The binder lay across a patch of its target built from neighboring strands and the loops beside them, where nonpolar and aromatic side chains sit among charged ones. The target was a VOC domain-containing protein from Devosia, and the binder a small protein of strands and helices. No binding was ever measured here: the structures and the effects described below all came out of a prediction model. Each variant was built on the baseline, the best design up to that point, and replaced it only if it was predicted to bind better.

Target sequence: MPVIERVLYNILSSDIGKSASFYRHLGNFDKIYTSDWYIVLAVPEHVGFQLGIIAANSEYTPKEVRGTPAGGYLTLVVDDVHAAVERARAMDAAVIQEPVALGYGQTQALIRDPDGNVVDVSTPTEKLARQT

Starting binder sequence: SYINGNEIELPIKVTRVKPGDPTRFRVELKIRVTKPSGKIIIMEFLLYARKDANGKVSFPRGYLLLIQEQLVLQNTGIEVEDLKAILAAEVAKQ

Structure prediction before any mutation:
């Protein structure tokens, strides 16, 4: 049985520096790899899941991932979804959905990143209740 | 230094994750490669290291991804085990 050593999800970006700045302004991401065509983000010391930001026009970007993706989206579980949305607005990011408590126990907001990807930013609803 | 005709610069910066914690470290590595053609490639890494009670250094969660290891090897000629040894030696000085 092959062993999965870690998980990395790539998003395509027209400006990888701008994309990395967006995600790092939303929350506590470190840039664990930086080059002129690829930036990898991870939460400090928790590098088991990585967000790759790959230049859409890079020679290393698979042709098969070009075009409109379907059936997937990134979720960032944060300690305060309201604070994350405020930071998104400060960057002039589109807020598609204000924080709303959902039936499965998350208070969810939806925003767009610089390339138009929908990003779910959520906080467990009970955690927010304790903060008030 | 030269490896396989490439000029390699490897500045390494080691800091503690928390000032009072002697066991956890941030390792910043900036690799600058000048190819024989004169092309310059820059790769910047951040890894996390641990030092145990015996002073042994490990990188339990902060290893380079497989693709990053191949890019380092392809651009510098440096094997991953040699790079790990260099980084561990720098952390051990802390």
């Amino acid at each position: 049985m092959p062993v999965i050593e870690r998980v990395l999800y790539n998003i395509l970006s027209s400006d990888i520096g701008k994309s990395a700045s967006f995600y790092r302004h939303l929350g506590n991401f470190d840039k664990i790899y930086t080059s002129d065509w690829y930036i990898v983000l991870a939460v400090p010391e928790h590098v088991g899941f990585q967000l790759g930001i790959i230049a859409a026009n890079s020679e290393y970007t698979p042709k098969e991932v070009r075009g409109t993706p379907a059936g997937g989206y990134l979720t960032l579980v944060v300690d305060d979804v309201h604070a994350a949305v405020e930071r998104a607005r400060a960057m002039d990011a589109a807020v598609i959905q204000e924080p709303v408590a959902l039936g499965y126990g998350q208070t969810q907001a939806l925003i767009r990143d610089p390339d138009g990807n929908v990003v779910d930013v959520s906080t467990p609803t009970e955690k927010l209740a304790r903060q008030t | 230094s030269y490896i396989n005709g490439n000029e390699i610069e490897l500045p390494i910066k080691v800091t503690r994750v928390k000032p009072g914690d002697p066991t956890r470290f941030r390792v910043e590595l900036k690799i600058r490669v000048t190819k024989p053609s004169g092309k310059i490639i820059i790769m910047e890494f951040l890894l996390y290291a641990r030092k145990d009670a015996n002073g042994k250094v490990s990188f339990p969660r902060g290893y380079l991804l497989l693709i990053q290891e191949q890019l380092v090897l392809q651009n510098t000629g440096i094997e991953v085990e040699d790079l790990k040894a260099i980084l561990a030696a720098e952390v051990a000085k802390q």

On the target, the covered strands carried Asp30, Lys31, Ile32, Tyr33, Thr34, Tyr38, Val40 and Gln50, while the loops added Glu5, Arg6, Ser35, Trp37, Glu45, Val47, Gly48 and Tyr60. The binder met them with its fifth strand and first helix. Binder Met43 and Phe45 rested on target Tyr33, and binder Glu44 and Leu46 paired backbone to backbone with target Thr34 and Ile32. From the helix, binder Leu65 covered target Arg6, Leu8 and Gln50, and binder Leu71 lay against target Trp37. Binder Arg24 and Arg50 both formed salt bridges with target Glu45.

The first variant combined p.Val17Leu, p.Met43Arg and p.Leu46Ser. In the baseline, binder Val17 touched target Glu45, Met43 covered target Tyr33, and Leu46 lay against target Asp30 while pairing with Ile32. With these three mutations applied, contact with the target was predicted to weaken, and the baseline stayed. Leu17 lost its contact. Arg43 kept hold of Tyr33 and gained a salt bridge with target Asp36, while Ser46 kept its backbone pairing. The binder also shifted on the target. One possible reason is that two nonpolar side chains on the central strand had given way to polar ones, though the mutations were not separated.

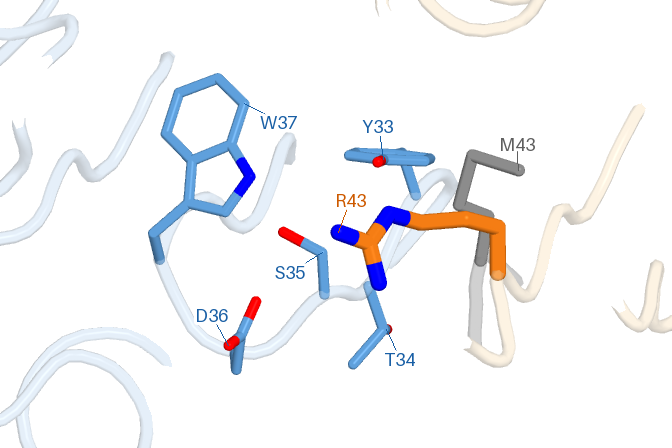
Close-up of p.Met43Arg near target Tyr33, Thr34, Ser35, Asp36 and Trp37, with the old side chain in gray, the new one in orange and the target's residues in blue. In every panel, a dashed line is a polar contact in that particular model; the discussion ignores those that don't recur across predictions.

The next variant carried p.Leu73Lys alone, on the first helix, where binder Leu73 had no lasting contact with the target. Its predicted affinity was similar to the baseline's, which was kept. Lys73 made no steady contact either, and the salt bridge between binder Arg50 and target Glu45 disappeared from the model. A side chain that touches nothing before or after the change would be expected to matter little.

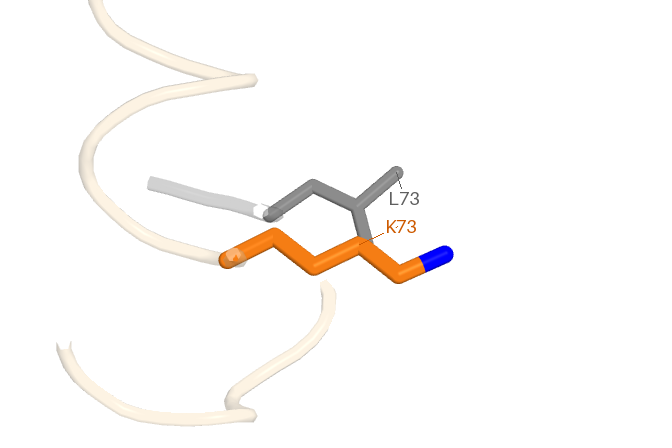
Close-up of p.Leu73Lys on the binder's first helix, with no target residue near enough to be drawn.

Mutation p.Arg50Lys altered the fifth strand, where binder Arg50 formed its salt bridge with target Glu45. Predicted binding held steady against the baseline, which remained in place. Lys50 kept the positive charge but did not hold Glu45, and binder Leu65 let go of target Gln50. The salt bridge probably contributed little, in keeping with its disappearance from the previous variant.

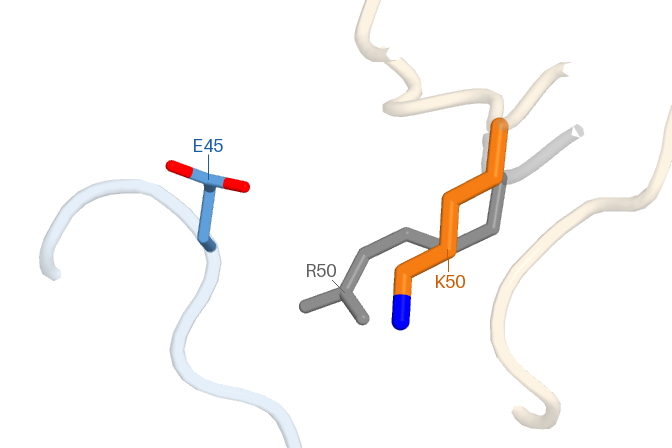
Close-up of p.Arg50Lys beside target Glu45.

Mutation p.Leu64Ile exchanged one nonpolar side chain for another of the same size on the first helix. The backbone of binder Leu64 had been hydrogen-bonded to target Arg6. The mutation appeared to have no effect on predicted binding, and the baseline was unchanged. The hydrogen bond was missing from the new model, as was the contact between binder Leu65 and target Gln50. The close similarity of the two side chains may explain the small effect.

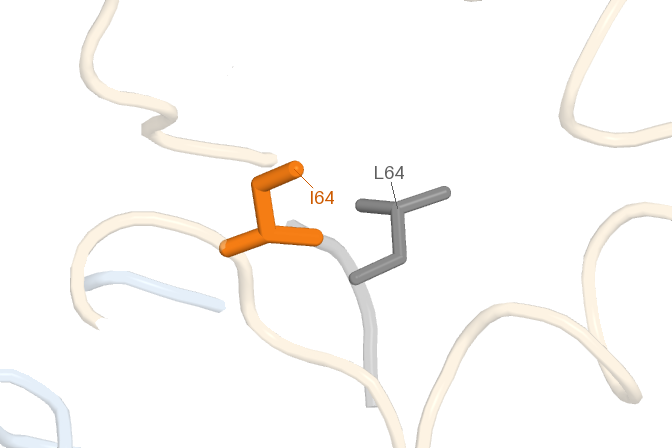
Close-up of p.Leu64Ile, with the old binder laid onto the new pose and no target residue near enough to be drawn.

Three mutations came next: p.Arg61Ser, p.Leu73Lys and p.Ala92Leu. Binder Arg61, on the first helix, only grazed target Val47, while Leu73 and Ala92, the latter on the second helix, had no steady contact. When all three were applied, contact with the target was predicted to strengthen, and this variant became the baseline. Ser61 now rested on Val47, whereas Lys73 and Leu92 still touched nothing steadily. The shorter, uncharged serine may have suited nonpolar Val47 better, but this variant alone could not say which mutation helped.

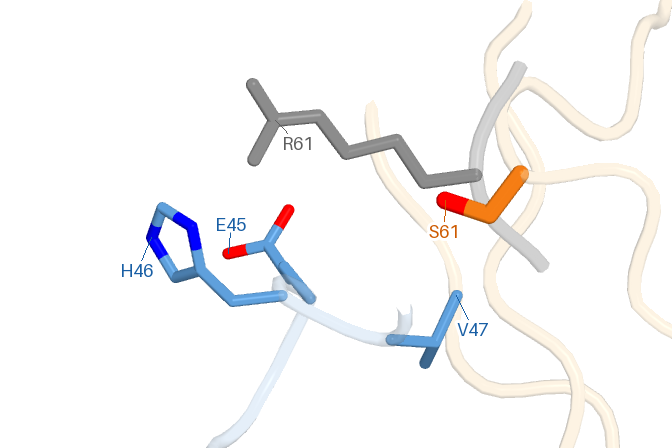
Close-up of p.Arg61Ser near target Glu45, His46 and Val47.

A single mutation, p.Ser61Arg, then restored arginine at position 61 while leaving Lys73 and Leu92 in place. Binder Ser61 had been resting on target Val47. Predicted affinity was lower than the baseline's, so serine was retained. Arg61 formed a salt bridge with target Glu5 but gave up Val47. This comparison isolated the position: with the other two mutations present, serine was favored over arginine. The new charge pair apparently did not repay the loss of the closer fit.

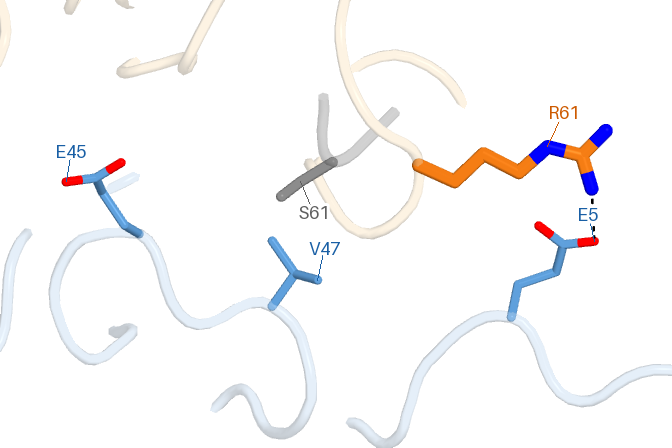
Close-up of p.Ser61Arg near target Glu5, Glu45 and Val47.

Mutation p.Gly62Gln changed the neighboring helix position, where binder Gly62, having no side chain, made no steady contact. Binding was predicted to improve by a large margin, and the variant became the baseline. Gln62 packed against target Val47 and Gly48, and its backbone hydrogen-bonded to target Gln50. The pose shifted, bringing binder Leu66 onto target Ile32, Tyr33 and Val40. In exchange, binder Arg26 lost its salt bridge with Asp30, and Tyr48 left Pro44 and Glu45. The added nonpolar contact around Leu66 probably accounted for part of the gain.

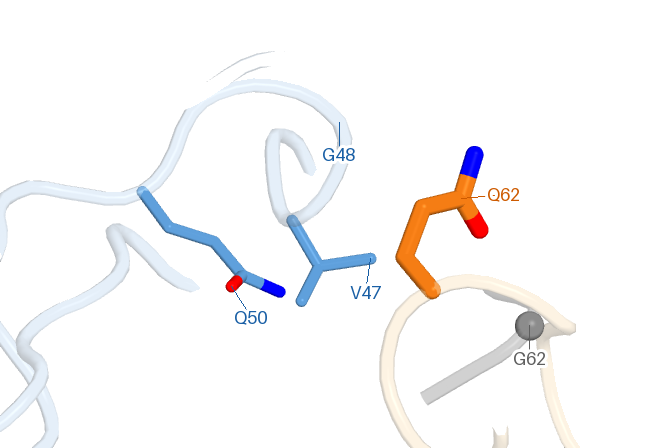
Close-up of p.Gly62Gln near target Val47, Gly48 and Gln50, with the old binder laid onto the new pose.

The following variant joined p.Leu46Tyr, p.Leu65Lys and p.Gln70Val. In the baseline, binder Leu46 touched target Asp30 and paired with Ile32, Leu65 covered Glu5 and Arg6, and Gln70 both packed against Tyr33 and hydrogen-bonded to it. Together the mutations appeared to impair predicted binding severely, and the baseline stood. Tyr46 spread over target Lys31, Ile32 and Thr34, and Lys65 formed a salt bridge with Glu5. Val70 kept its packing but not its hydrogen bond, and Leu66 lost Tyr33. Placing positive Lys65 against positive Arg6 may have been one cost among several.

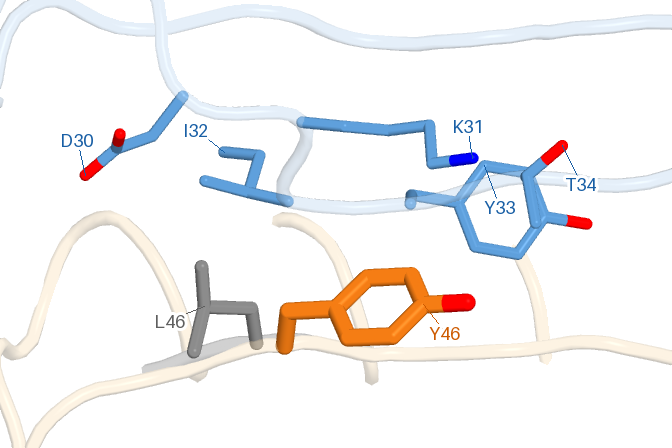
Close-up of p.Leu46Tyr near target Asp30, Lys31, Ile32, Tyr33 and Thr34.

Another triple variant introduced p.Glu44Met, p.Leu46Phe and p.Tyr63Phe. Binder Glu44 and Leu46 paired through their backbones with target Thr34 and Ile32, Leu46 also touched Asp30, and Tyr63 covered Ile32 and Val47. With these mutations, contact with the target was expected to weaken greatly, so the baseline was retained. Yet both backbone pairings survived, Met44 added packing on Thr34, Phe46 moved onto Lys31 and Ile32, and Phe63 kept both of its contacts. The contacts do not explain so large a loss.

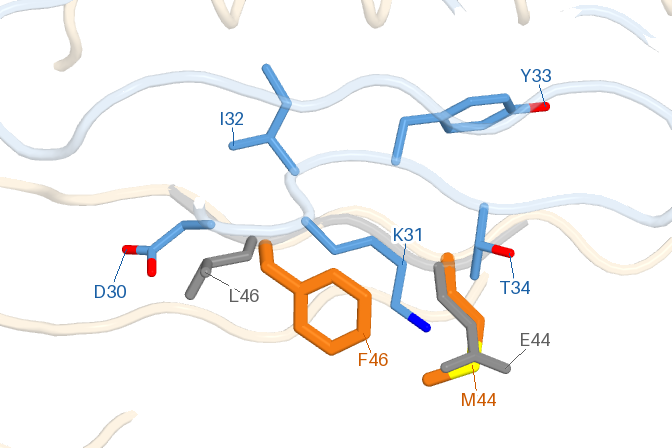
Close-up of p.Leu46Phe and p.Glu44Met near target Asp30, Lys31, Ile32, Tyr33 and Thr34.

On the first helix, p.Gln68Glu, p.Gln70His and p.Lys73Ile were tried together. Binder Gln68 had no steady contact, Gln70 packed on and hydrogen-bonded to target Tyr33, and Lys73, since the pose shift, lay against Trp37 and Tyr60. Predicted affinity was far lower than the baseline's, which stayed. None of the three new residues held the target steadily. The pose moved, and binder Gln62 lost Gly48 and its backbone hydrogen bond to Gln50. The loss of anchoring along this helix offers a likely reason, shared among the mutations.

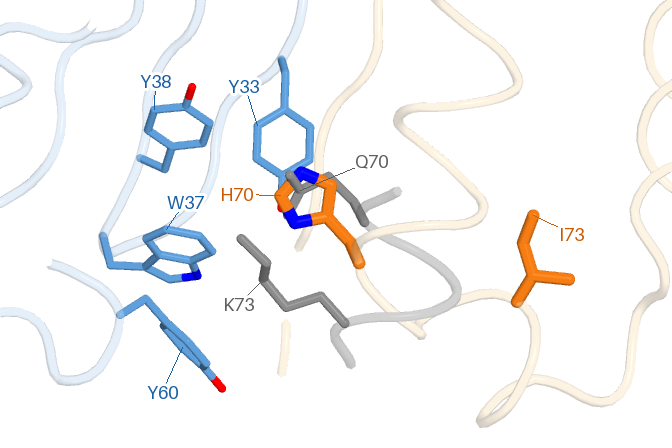
Close-up of p.Gln70His and p.Lys73Ile near target Tyr33, Trp37, Tyr38 and Tyr60.

Mutation p.Ile86Glu placed a charged residue on the second helix, where binder Ile86 had no steady contact with the target. Predicted binding held steady, and the baseline was kept. Glu86 made no contact either, so its distance from the interface probably explains the result.

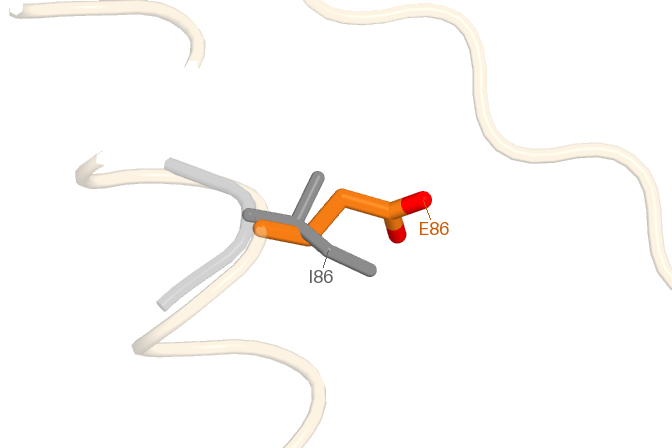
Close-up of p.Ile86Glu on the binder's second helix, with no target residue near enough to be drawn.

The next variant contained p.Ile3Pro, p.Lys73Ile and p.Gln74Phe. Binder Ile3, on the first strand, made no steady contact, Lys73 lay against target Trp37 and Tyr60, and Gln74 only grazed that pair. The combination appeared to impair predicted binding, leaving the baseline in place. Ile73 nevertheless kept both aromatic contacts, and Phe74 gained a firm one with Trp37. The cost may have come from inside the binder, since proline lacks the backbone hydrogen that strands commonly use in pairing, but this was not tested separately.

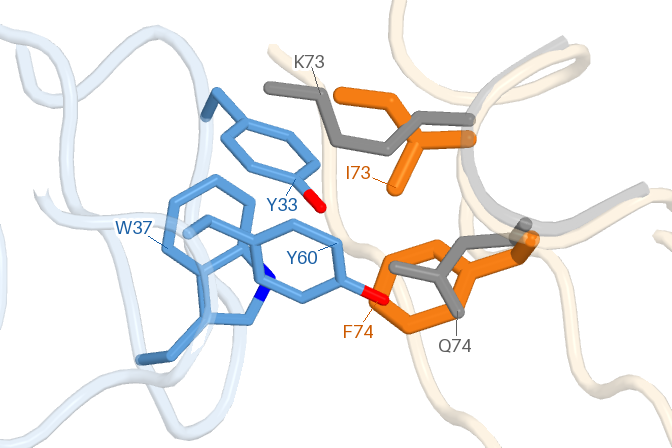
Close-up of p.Lys73Ile and p.Gln74Phe near target Tyr33, Trp37 and Tyr60.

Mutation p.Glu44Lys reversed the charge at a fifth-strand position where the binder's backbone paired with target Thr34. When it was applied, contact with the target was predicted to persist essentially unchanged, and the baseline remained. Lys44 kept the pairing, which runs through the backbone and so probably depended little on the side chain's charge.

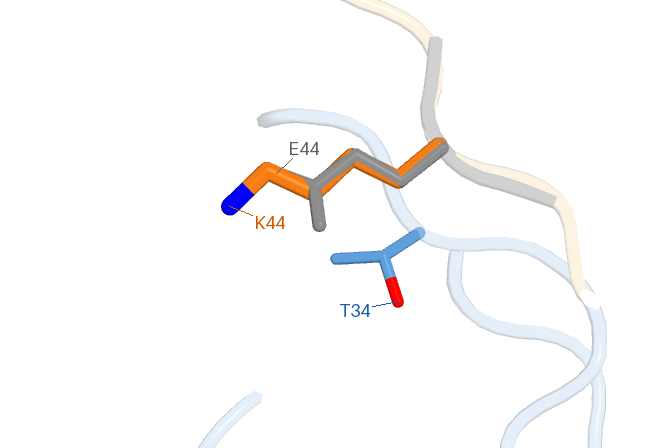
Close-up of p.Glu44Lys near target Thr34.

Three further mutations, p.Ile42Val, p.Pro60Ile and p.Leu65Ser, were then combined. Binder Ile42 brushed target Thr34 and Ser35, Pro60 brushed Val47, and Leu65 packed on Glu5 and Arg6. Predicted affinity was lower than the baseline's, which was kept. Val42 behaved like isoleucine, and Ile60 gained Glu45 and Val47, but Ser65 barely reached Arg6. Binder Gln62 also lost Gly48 and its hydrogen bond to Gln50. Serine's smaller side chain at position 65 may have contributed.

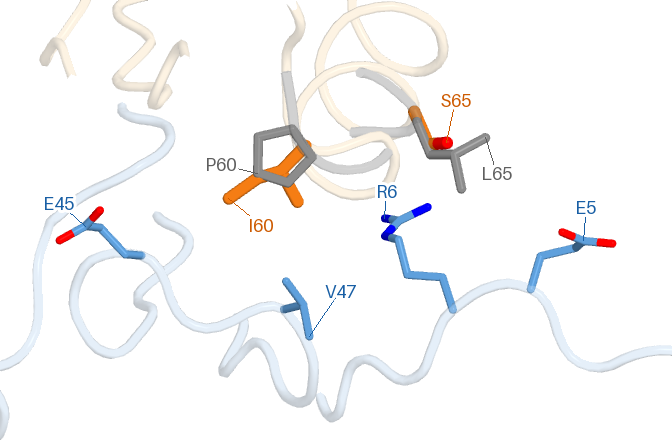
Close-up of p.Leu65Ser and p.Pro60Ile near target Glu5, Arg6, Glu45 and Val47.

A variant with p.Leu46Met, p.Tyr48Ile and p.Tyr63Arg followed. Binder Leu46 touched target Asp30 and paired with Ile32, Tyr48 hydrogen-bonded to Asp30, and Tyr63 covered Ile32 and Val47. Binding was predicted to deteriorate sharply, and the baseline stayed. Met46 kept its contacts and added packing on Ile32, but Ile48 touched nothing steadily, and Arg63 kept only a backbone hydrogen bond, to Arg6. The pose shifted and Gln62 lost all its contacts. Isoleucine's side chain cannot hydrogen-bond to Asp30, and charged arginine was a poor substitute for tyrosine beside nonpolar residues; either may have contributed.

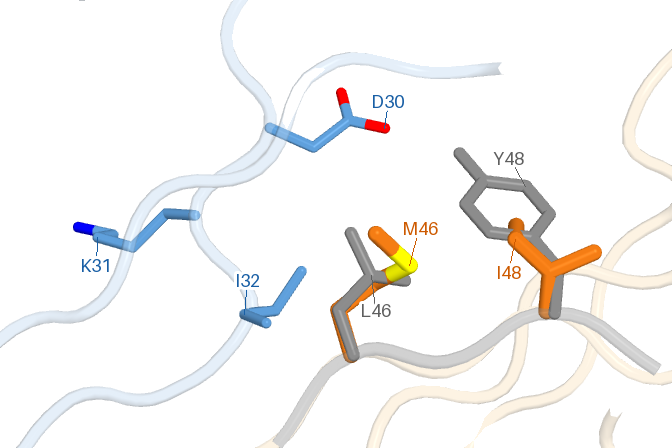
Close-up of p.Leu46Met and p.Tyr48Ile near target Asp30, Lys31 and Ile32.

Next came p.Arg24Lys, p.Tyr63Leu and p.Glu69Lys. Binder Arg24 formed a salt bridge with target Glu45, Tyr63 covered Ile32 and Val47, and Glu69 formed a salt bridge with Arg6. Together they appeared to have no real effect on predicted binding, so the baseline was unchanged. Lys24 lost Glu45, and Lys69 placed like charge near Arg6, but Leu63 kept both nonpolar contacts. Binder Arg26 regained its salt bridge with Asp30, which may have offset part of the lost charge pairing.

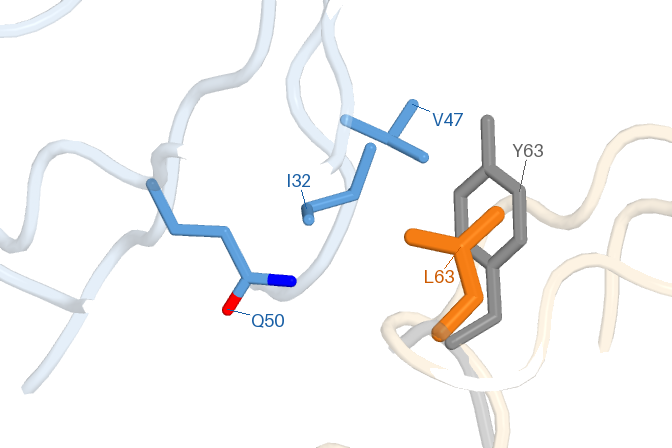
Close-up of p.Tyr63Leu near target Ile32, Val47 and Gln50.

The last variant carried p.Gln70Met alone, at the helix position that both packed on and hydrogen-bonded to target Tyr33. Contact with the target was predicted to hold at about the same strength, and the baseline was kept. Met70 lost the hydrogen bond but packed on Tyr33, Trp37 and Tyr38. The wider nonpolar contact probably compensated for the lost polar one.

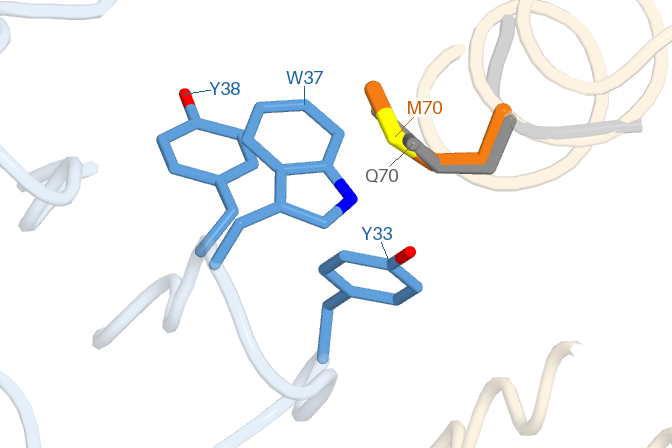
Close-up of p.Gln70Met near target Tyr33, Trp37 and Tyr38.

The best design overall was therefore the baseline set by p.Gly62Gln, which also carried p.Arg61Ser, p.Leu73Lys and p.Ala92Leu. It was predicted to bind far better than the starting design.

Final binder sequence: SYINGNEIELPIKVTRVKPGDPTRFRVELKIRVTKPSGKIIIMEFLLYARKDANGKVSFPSQYLLLIQEQLVKQNTGIEVEDLKAILAAEVLKQ

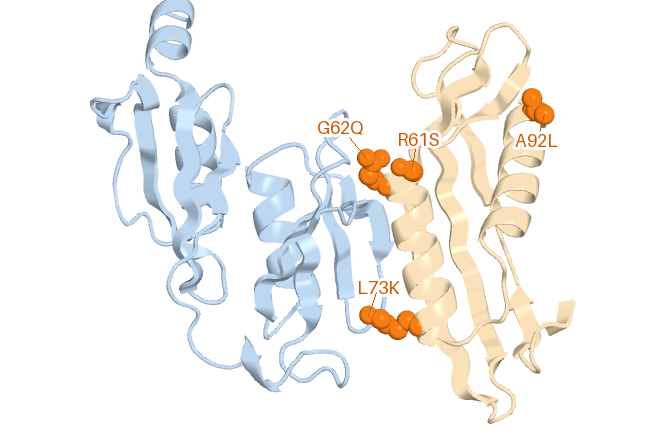
The whole final complex, with the target in pale blue, the binder in pale orange and the side chains that differ from the start as orange spheres.

For this target, the predictions favor a binder that lays a nonpolar strand and a closely fitted helix across the patch. The clearest lessons lie at helix positions 61 and 62, facing target Val47 and Gly48: small, uncharged serine was favored over arginine at 61, and glutamine strongly over glycine at 62. Leucine at 66 should be kept over target Ile32, Tyr33 and Val40, although it was never mutated. Position 63 seems to want a nonpolar or aromatic side chain over Ile32 and Val47; leucine was tolerated among other changes, while arginine and even phenylalanine appeared only in variants that lost. On the strand, leucine at 46 and tyrosine at 48 are the safer choices, since every replacement tried there sat in a losing combination. The same holds for leucine at 65, where lysine and serine both came with losses. Facing target Tyr33, position 70 accepted glutamine or methionine, while lysine at 73 suits the aromatic pair Trp37 and Tyr60, with isoleucine there still unresolved. Salt bridges to Glu45 appear dispensable, and a new one to Glu5 did not rescue arginine at 61. What the predictions advise against is trading well-fitted contacts for extra charge, or judging a mutation by its number of contacts alone.